Researcher: The target is the bacterial hemolysin/hemagglutinin-like protein HecA: MKEMAAKVAKKNGWKEVDKDIKSKNVGRKIYTDGKNYYSLDTQHGRFEMQNKRGKHQGEIDMDLNKITNKPADKSGRHDINVK

The starting antibody Fv, with heavy (HC) and light (LC) chains each numbered sequentially, is: VH: DVQLQESGPSLVKPSQTLSLTCSVTGDSITNINWSWIRKFPGNRLEYMGYVNFSGVTFYNPSLKSRISITRDTSKNQYYLDLNSVTTEDTATYYCANGAISYWGQGTLVTVSA VL: DIVLTQSPATLSVTPGNSVSLSCRASQSIDNDLHWYQQKSHESPRLLIKAASTRMSGIPSRFSGSGSGTDFTLSINSVETEDFGMYFCQQYFDAIRTFGGGTKLEIK

The predicted pose of the binder on its target:
Amino acid sequence: MKEMAAKVAKKNGWKEVDKDIKSKNVGRKIYTDGKNYYSLDTQHGRFEMQNKRGKHQGEIDMDLNKITNKPADKSGRHDINVK
Amino acid sequence: DVQLQESGPSLVKPSQTLSLTCSVTGDSITNINWSWIRKFPGNRLEYMGYVNFSGVTFYNPSLKSRISITRDTSKNQYYLDLNSVTTEDTATYYCANGAISYWGQGTLVTVSA
Amino acid sequence: DIVLTQSPATLSVTPGNSVSLSCRASQSIDNDLHWYQQKSHESPRLLIKAASTRMSGIPSRFSGSGSGTDFTLSINSVETEDFGMYFCQQYFDAIRTFGGGTKLEIK
């Protein structure tokens, strides 16, 4: 799963987040395109998307299609810590 | 069914900005990524870049800072601007989805004085 | 950039015969390769995704094989509608690149 995620990141020009953000989200594989964050959901093999403030915006599959029946989760459960 | 249609001028003068529109029907442009590709005389294809479903862009470095891809979600359209064109930018321009499995019809843009 | 080298540049074939078109990558791209057909005055059409997966509606005479650096598009028993340009395209990294194409023409 991590290998697949790294390939998707390379295909899209995403970078791993810096070590400050990585340390605040231990156990999570997180990439960024400079505006959004993409955290790997290893259980379902897809990405959770977060905005620049770490707030969940929805899910995308490994082909970068938005999963339209998986909207933003406002509970904070899928947020990341970016501060 | 998803359909893509390019529109814009067929003739642009050197040093001007080439501006094209891709109109998308059959799906919302907020659901997937959208690309621009061009085909030069002599059958060489060049991937130009994309705008993703959230509005973030990636550009081919070969186009440096000359390229801009934007969108208007209310019109279900996305756009290509290519600045400071030369005759070497003469090509057929295609819009396509991010997976490059659906292509527009293509529009020939000639850059000539 | 990942360079895709297609060969031959032109392939002349009598309908009914079979052909193979080559695409070679400058580095391993796993199976991240697409094959497109473009006929005169038409847009490209995706034939094969991910090196070997034929798209819905594409005749079974088209098949793709290979991984890593060497890829092949095979057309068994070429039909007259198959003449045109064929391109490979890699999506291994964000800078997508295309091969230079193979022109399939009647002998």

Modeller: The structures and binding effects here, however plausible, are computed rather than measured.

Researcher: Does arginine in place of HC Asn52, with aspartate in place of LC Phe92, make a better or worse binder?

Modeller: A worse one, by prediction. Neither the start nor this mutant docks convincingly, so contacts cannot say why.

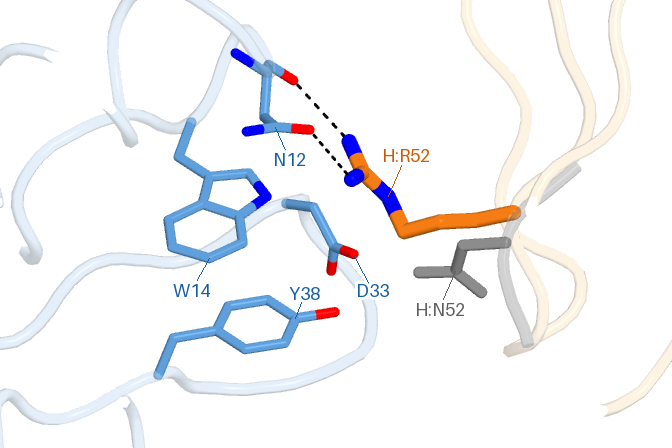
Arginine (orange) in place of HC Asn52 (gray), with target Asn12, Trp14, Asp33 and Tyr38 in blue. The close-ups each come from a single predicted structure, whose polar contacts are dashed; the discussion ignores those that don't recur across predictions.

Researcher: With isoleucine in place of HC Phe53 and asparagine in place of HC Val56, does the binder hold on differently?

Modeller: Yes, its predicted hold weakens. There is still no dependable binding geometry to interpret.

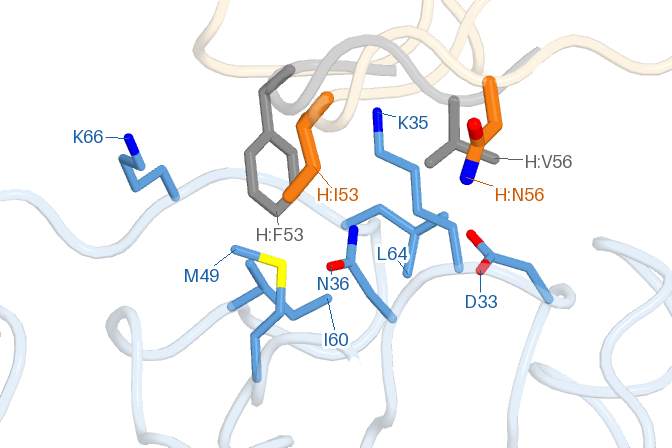
Isoleucine and asparagine in place of HC Phe53 and Val56, with target Asp33, Met49 and Ile60.

Researcher: How does serine in place of LC Asp93 compare with the running best?

Modeller: It falls short of the start in predicted affinity, and its placement also remains uncertain.

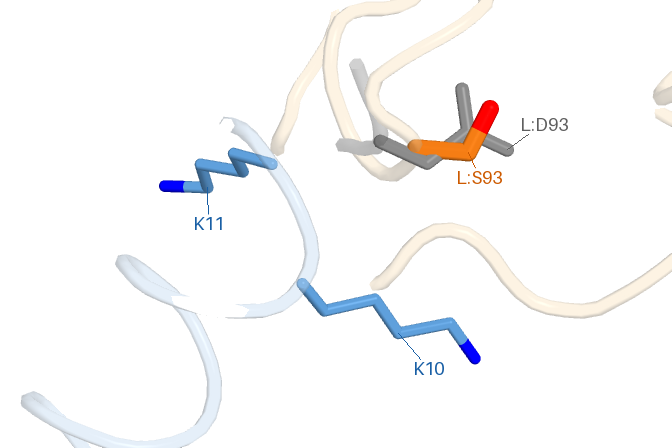
Serine in place of LC Asp93, with target Lys10 and Lys11.

Researcher: Is complex formation favoured or disfavoured by serine in place of HC Thr30 plus tyrosine in place of LC Phe92?

Modeller: Neither, as computed, so the start stays. A defined complex does emerge, with LC Tyr92 against target Lys10 and HC Ser30 grazing target Lys66.

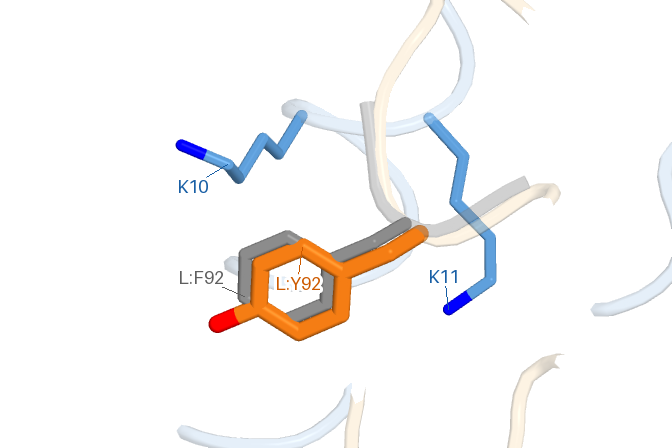
Tyrosine in place of LC Phe92, with target Lys10 and Lys11.

Researcher: Is the binder better or worse with only tyrosine in place of LC Phe92?

Modeller: Better, by prediction, and it becomes the running best. LC Tyr92 again rests on target Lys10, where a ring with a hydroxyl plausibly suits lysine's carbon stem and polar tip. HC Ser30 apparently cancels that gain.

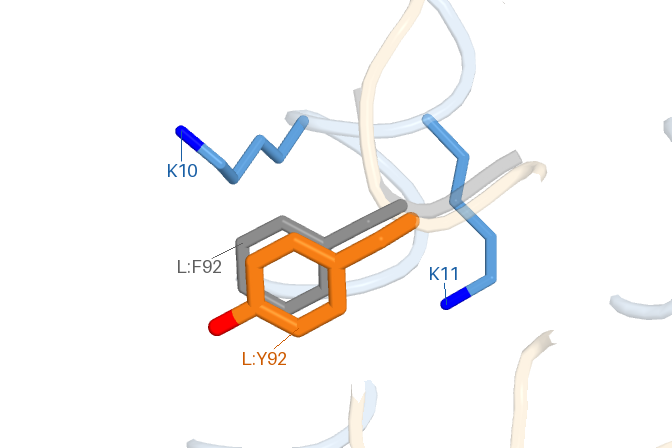
Tyrosine in place of LC Phe92, with target Lys10 and Lys11.

Researcher: Does the hold change with tyrosine in place of HC Asn52, plus glycine, tyrosine and proline in place of LC Tyr92, Asp93 and Arg96?

Modeller: Yes, the modelled hold is far weaker, with no reliable docking. In the running best, HC Asn52 hydrogen-bonds to target Asp33, LC Tyr92 and Asp93 lie against target Lys10, and LC Arg96 bonds to target Lys11's backbone. No single substitution can be blamed.

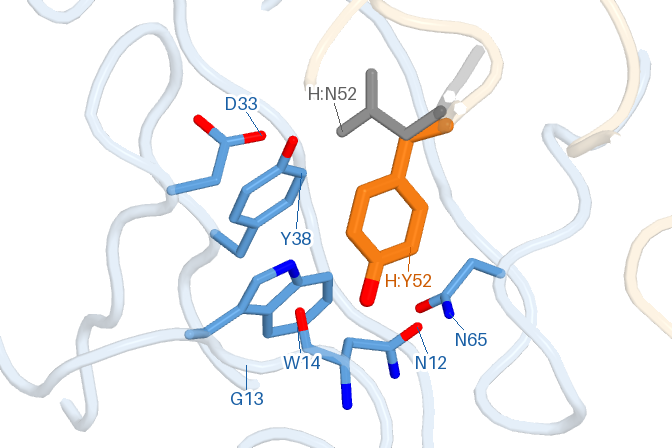
Tyrosine in place of HC Asn52, overlaid on the earlier pose, with target Trp14, Asp33 and Tyr38.

Researcher: How does aspartate in place of HC Asn31 compare in affinity?

Modeller: It is predicted to outperform the running best and is kept. A backbone hydrogen bond with target Ile67 gives way to a salt bridge with target Lys66, so charge pairing probably helps. HC Thr30 takes over the backbone bond, HC Asn33 bonds to target Asn12, and HC Ile32 replaces HC Phe53 against target Ile60.

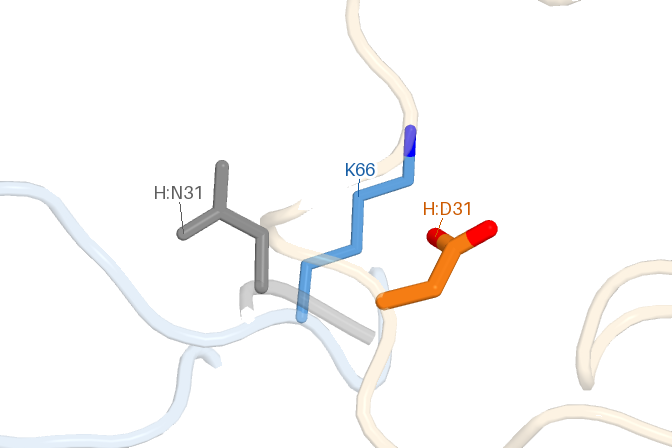
Aspartate in place of HC Asn31, with target Lys66 and the old binder overlaid on the new pose.

Researcher: Does lysine in place of HC Ala99 favour or disfavour the complex?

Modeller: Neither, in the prediction, so alanine stays. Alanine has no lasting contact, and lysine only brushes target Asp63 and Asn65, while HC Asp31 loses its salt bridge.

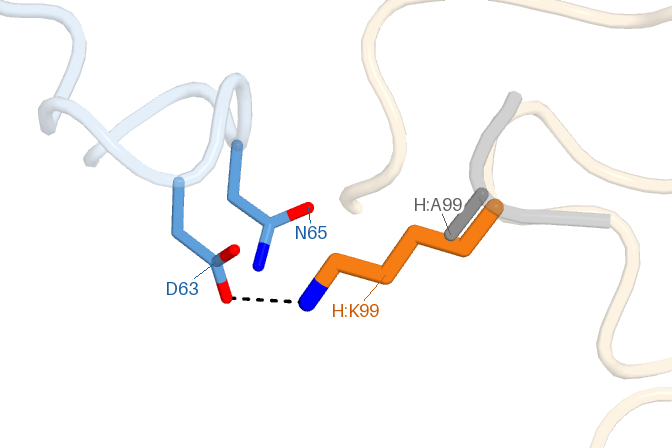
Lysine in place of HC Ala99, with target Asp63 and Asn65.

Researcher: Does histidine in place of HC Asn33 give a better or worse binder?

Modeller: A worse one, as modelled. Histidine keeps the hydrogen bond to target Asn12 and adds packing there, but HC Phe53 leaves target Tyr38. The bulkier ring may disturb the neighbouring loop's fit.

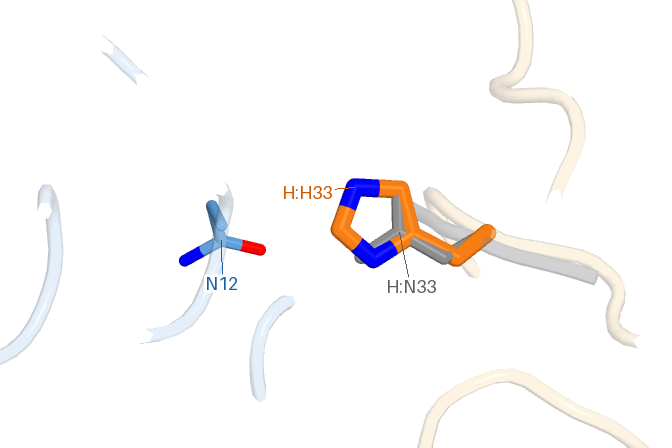
Histidine in place of HC Asn33, with target Asn12.

Researcher: With leucine in place of LC Arg96, is the hold any different?

Modeller: Yes, it is predicted to be far weaker, and the docking becomes uncertain. Leucine's side chain cannot donate arginine's hydrogen bond to target Lys11's backbone, which suggests that this bond is an anchor.

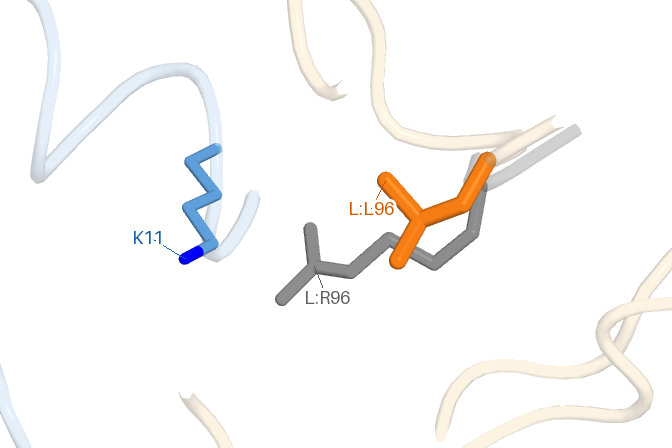
Leucine in place of LC Arg96, with target Lys11.

Researcher: How does the mutant with methionine, alanine, tyrosine and lysine in place of HC Asn52, Val56, Phe58 and Ala99 compare?

Modeller: It beats the running best in computed affinity, and all four carry forward. HC Met52 trades a hydrogen bond to target Asp33 for packing against that residue and target Trp14. HC Ala56 retains valine's contacts with target Asp33 and Lys35. At previously unengaged positions, HC Tyr58 meets target Gly13 and HC Lys99 hydrogen-bonds to target Asn65. The broader contact may outweigh losing HC Asp31's salt bridge, but the credit belongs to the group.

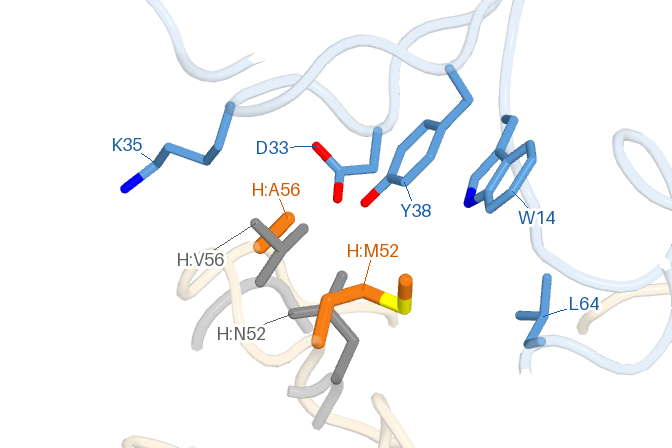
Methionine and alanine in place of HC Asn52 and Val56, with target Trp14, Asp33 and Lys35.

Researcher: Is binding favoured or disfavoured by methionine in place of HC Ser54 and glutamate in place of LC Asp93?

Modeller: Favoured, by prediction, and both are kept. HC Met54 gives up serine's hydrogen bond to target Asp33, stays against target Asn36 and reaches target Gln57. LC Glu93, like aspartate, only skims target Lys10 and Lys11. HC Phe53 gains target Lys66 and LC Ala94 bonds to target Lys10's backbone, while HC Met52 and Tyr58 lose packing. Either substitution could be responsible.

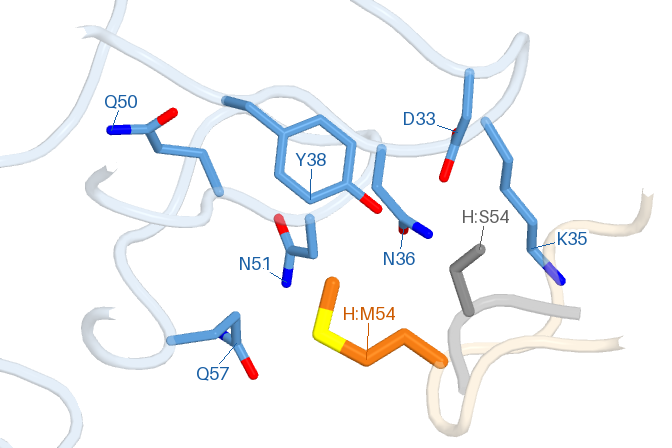
Methionine in place of HC Ser54, with target Asp33, Asn36 and Gln57.

Researcher: Do alanine in place of HC Met54 and valine in place of HC Ala56 improve or worsen the binder?

Modeller: They make it far worse, as computed. HC Ala54 hardly reaches target Lys35 and Asn36, and HC Phe53 loses target Lys66, although HC Val56 adds contact with target Lys35. Losing methionine's reach is a plausible cause, but valine may contribute.

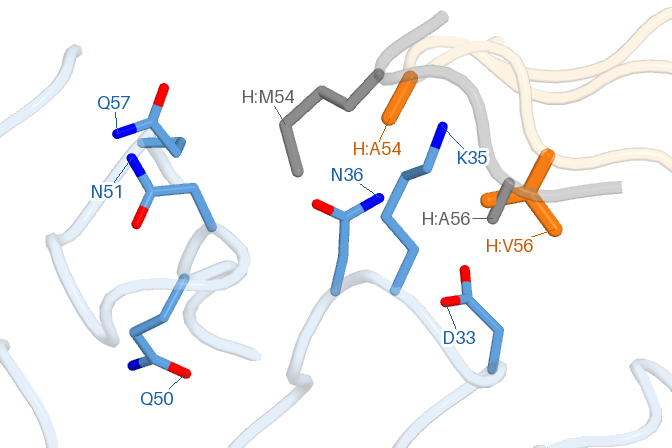
Alanine and valine in place of HC Met54 and Ala56, with target Lys35, Asn36 and Gln57.

Researcher: Does the hold change with threonine, asparagine, leucine and valine in place of HC Ile32, Met52, Phe53 and Ala56?

Modeller: Yes, the predicted hold drops sharply. HC Thr32 exchanges packing against target Ile60, Leu64 and Lys66 for a hydrogen bond to target Asn65, while HC Lys99 loses its own. HC Asn52 bonds to target Asp33 and Tyr38, and HC Leu53 and Val56 still pack, but these contacts apparently do not compensate.

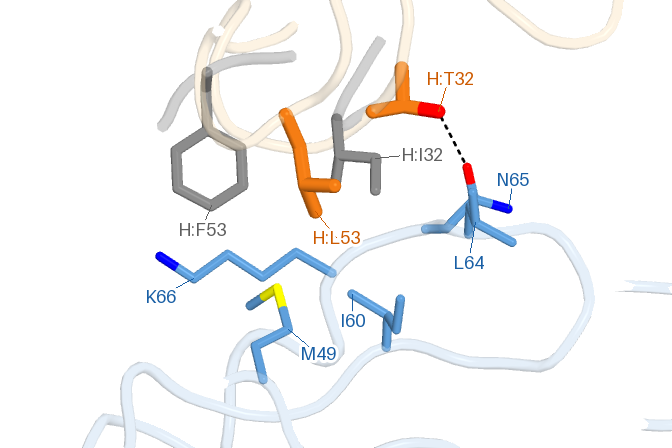
Leucine and threonine in place of HC Phe53 and Ile32, with target Met49, Ile60 and Asn65.

Researcher: How does threonine in place of HC Ile32 compare on its own?

Modeller: It falls far short of the running best in predicted affinity. Threonine bonds to target Leu64's backbone and lies along target Leu64 to Lys66, but loses target Ile60. In this setting, isoleucine's larger nonpolar surface seems to fit better.

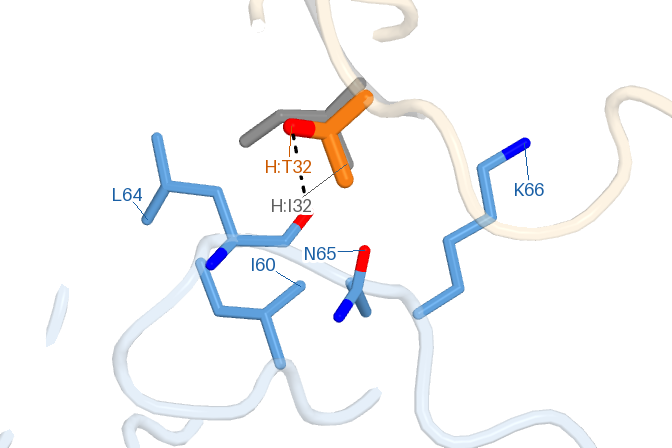
Threonine in place of HC Ile32, with target Ile60, Leu64, Asn65 and Lys66.

Researcher: Is the complex favoured or disfavoured by threonine in place of HC Ile32 together with proline in place of LC Ile95?

Modeller: Favoured, as modelled, making this the running best. HC Thr32 swaps isoleucine's packing for a hydrogen bond to target Asn65, HC Asn33 bonds to target Asp63's backbone, and HC Asp31 replaces HC Thr30 at target Lys66's backbone. Only proline separates this mutant from the previous one, yet neither residue at LC position 95 steadily touches the target. Proline may act indirectly, by shaping its loop.

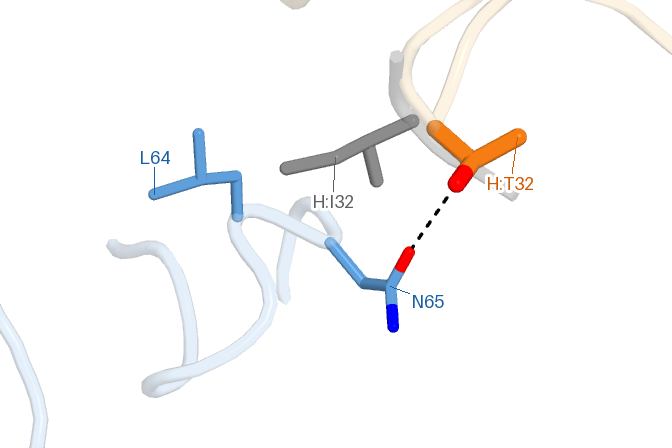
Threonine in place of HC Ile32, with target Leu64 and Asn65 and the old binder overlaid on the new pose.

Researcher: Does glutamate in place of HC Ala56 make a better or worse binder?

Modeller: A far worse one, by prediction. Alanine lightly touches target Asp33, Asn36, Tyr38 and Met49. Glutamate presses against that methionine, while HC Asn33 loses its bond to target Asp63 and HC Phe53 leaves target Gln57. Crowding, or repulsion from target Asp33, may be responsible.

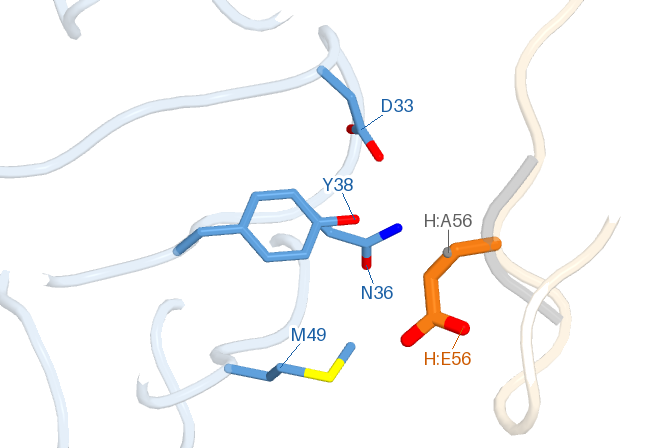
Glutamate in place of HC Ala56, with target Asp33, Asn36, Tyr38 and Met49.

Researcher: With asparagine in place of LC Tyr91 and phenylalanine in place of LC Tyr92, does the binder hold on differently?

Modeller: Not really, in the prediction, so both tyrosines stay. Hydrogen bonds to target Lys11 and Lys10 disappear, but LC Asn91 and Phe92 respectively lie against those lysines, which may suffice.

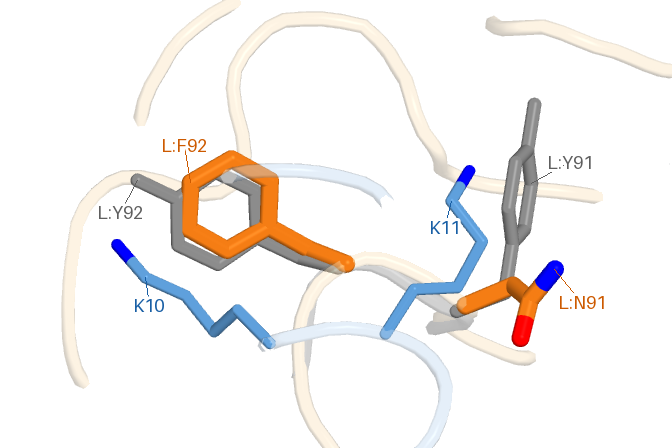
Asparagine and phenylalanine in place of LC Tyr91 and Tyr92, with target Lys10 and Lys11.

Researcher: Which design is best overall?

Modeller: The one carrying HC Asp31, Thr32, Met52, Met54, Ala56, Tyr58 and Lys99, with LC Tyr92, Glu93 and Pro95. It has a confidently modelled interface and is predicted to bind far better than the start: VH: DVQLQESGPSLVKPSQTLSLTCSVTGDSITDTNWSWIRKFPGNRLEYMGYVMFMGATYYNPSLKSRISITRDTSKNQYYLDLNSVTTEDTATYYCANGKISYWGQGTLVTVSA VL: DIVLTQSPATLSVTPGNSVSLSCRASQSIDNDLHWYQQKSHESPRLLIKAASTRMSGIPSRFSGSGSGTDFTLSINSVETEDFGMYFCQQYYEAPRTFGGGTKLEIK

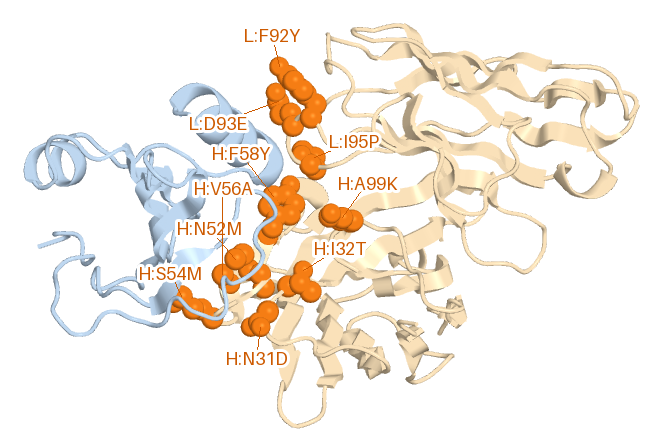
The final complex, target pale blue and binder pale orange, with substituted side chains as orange spheres.

Researcher: What does this target want from a binder?

Modeller: The predictions favour acidic and aromatic LC residues along the target's lysine-rich helix. LC Asp30 and Asp32 form salt bridges with target Lys7 and Lys11, and a ring at LC position 92 covers target Lys10. Tyrosine helps there early, although its hydroxyl later appears dispensable.

They also favour hydrophobic HC Tyr50, Met52, Phe53 and Met54 over the patch around target Met49, Ile60 and Leu64, with HC positions 31 to 33 hydrogen-bonding along target Asp63 to Lys66. They disfavour glutamate at HC position 56, histidine at HC position 33, leucine in place of LC Arg96, and threonine at HC position 32 unless LC Pro95 accompanies it.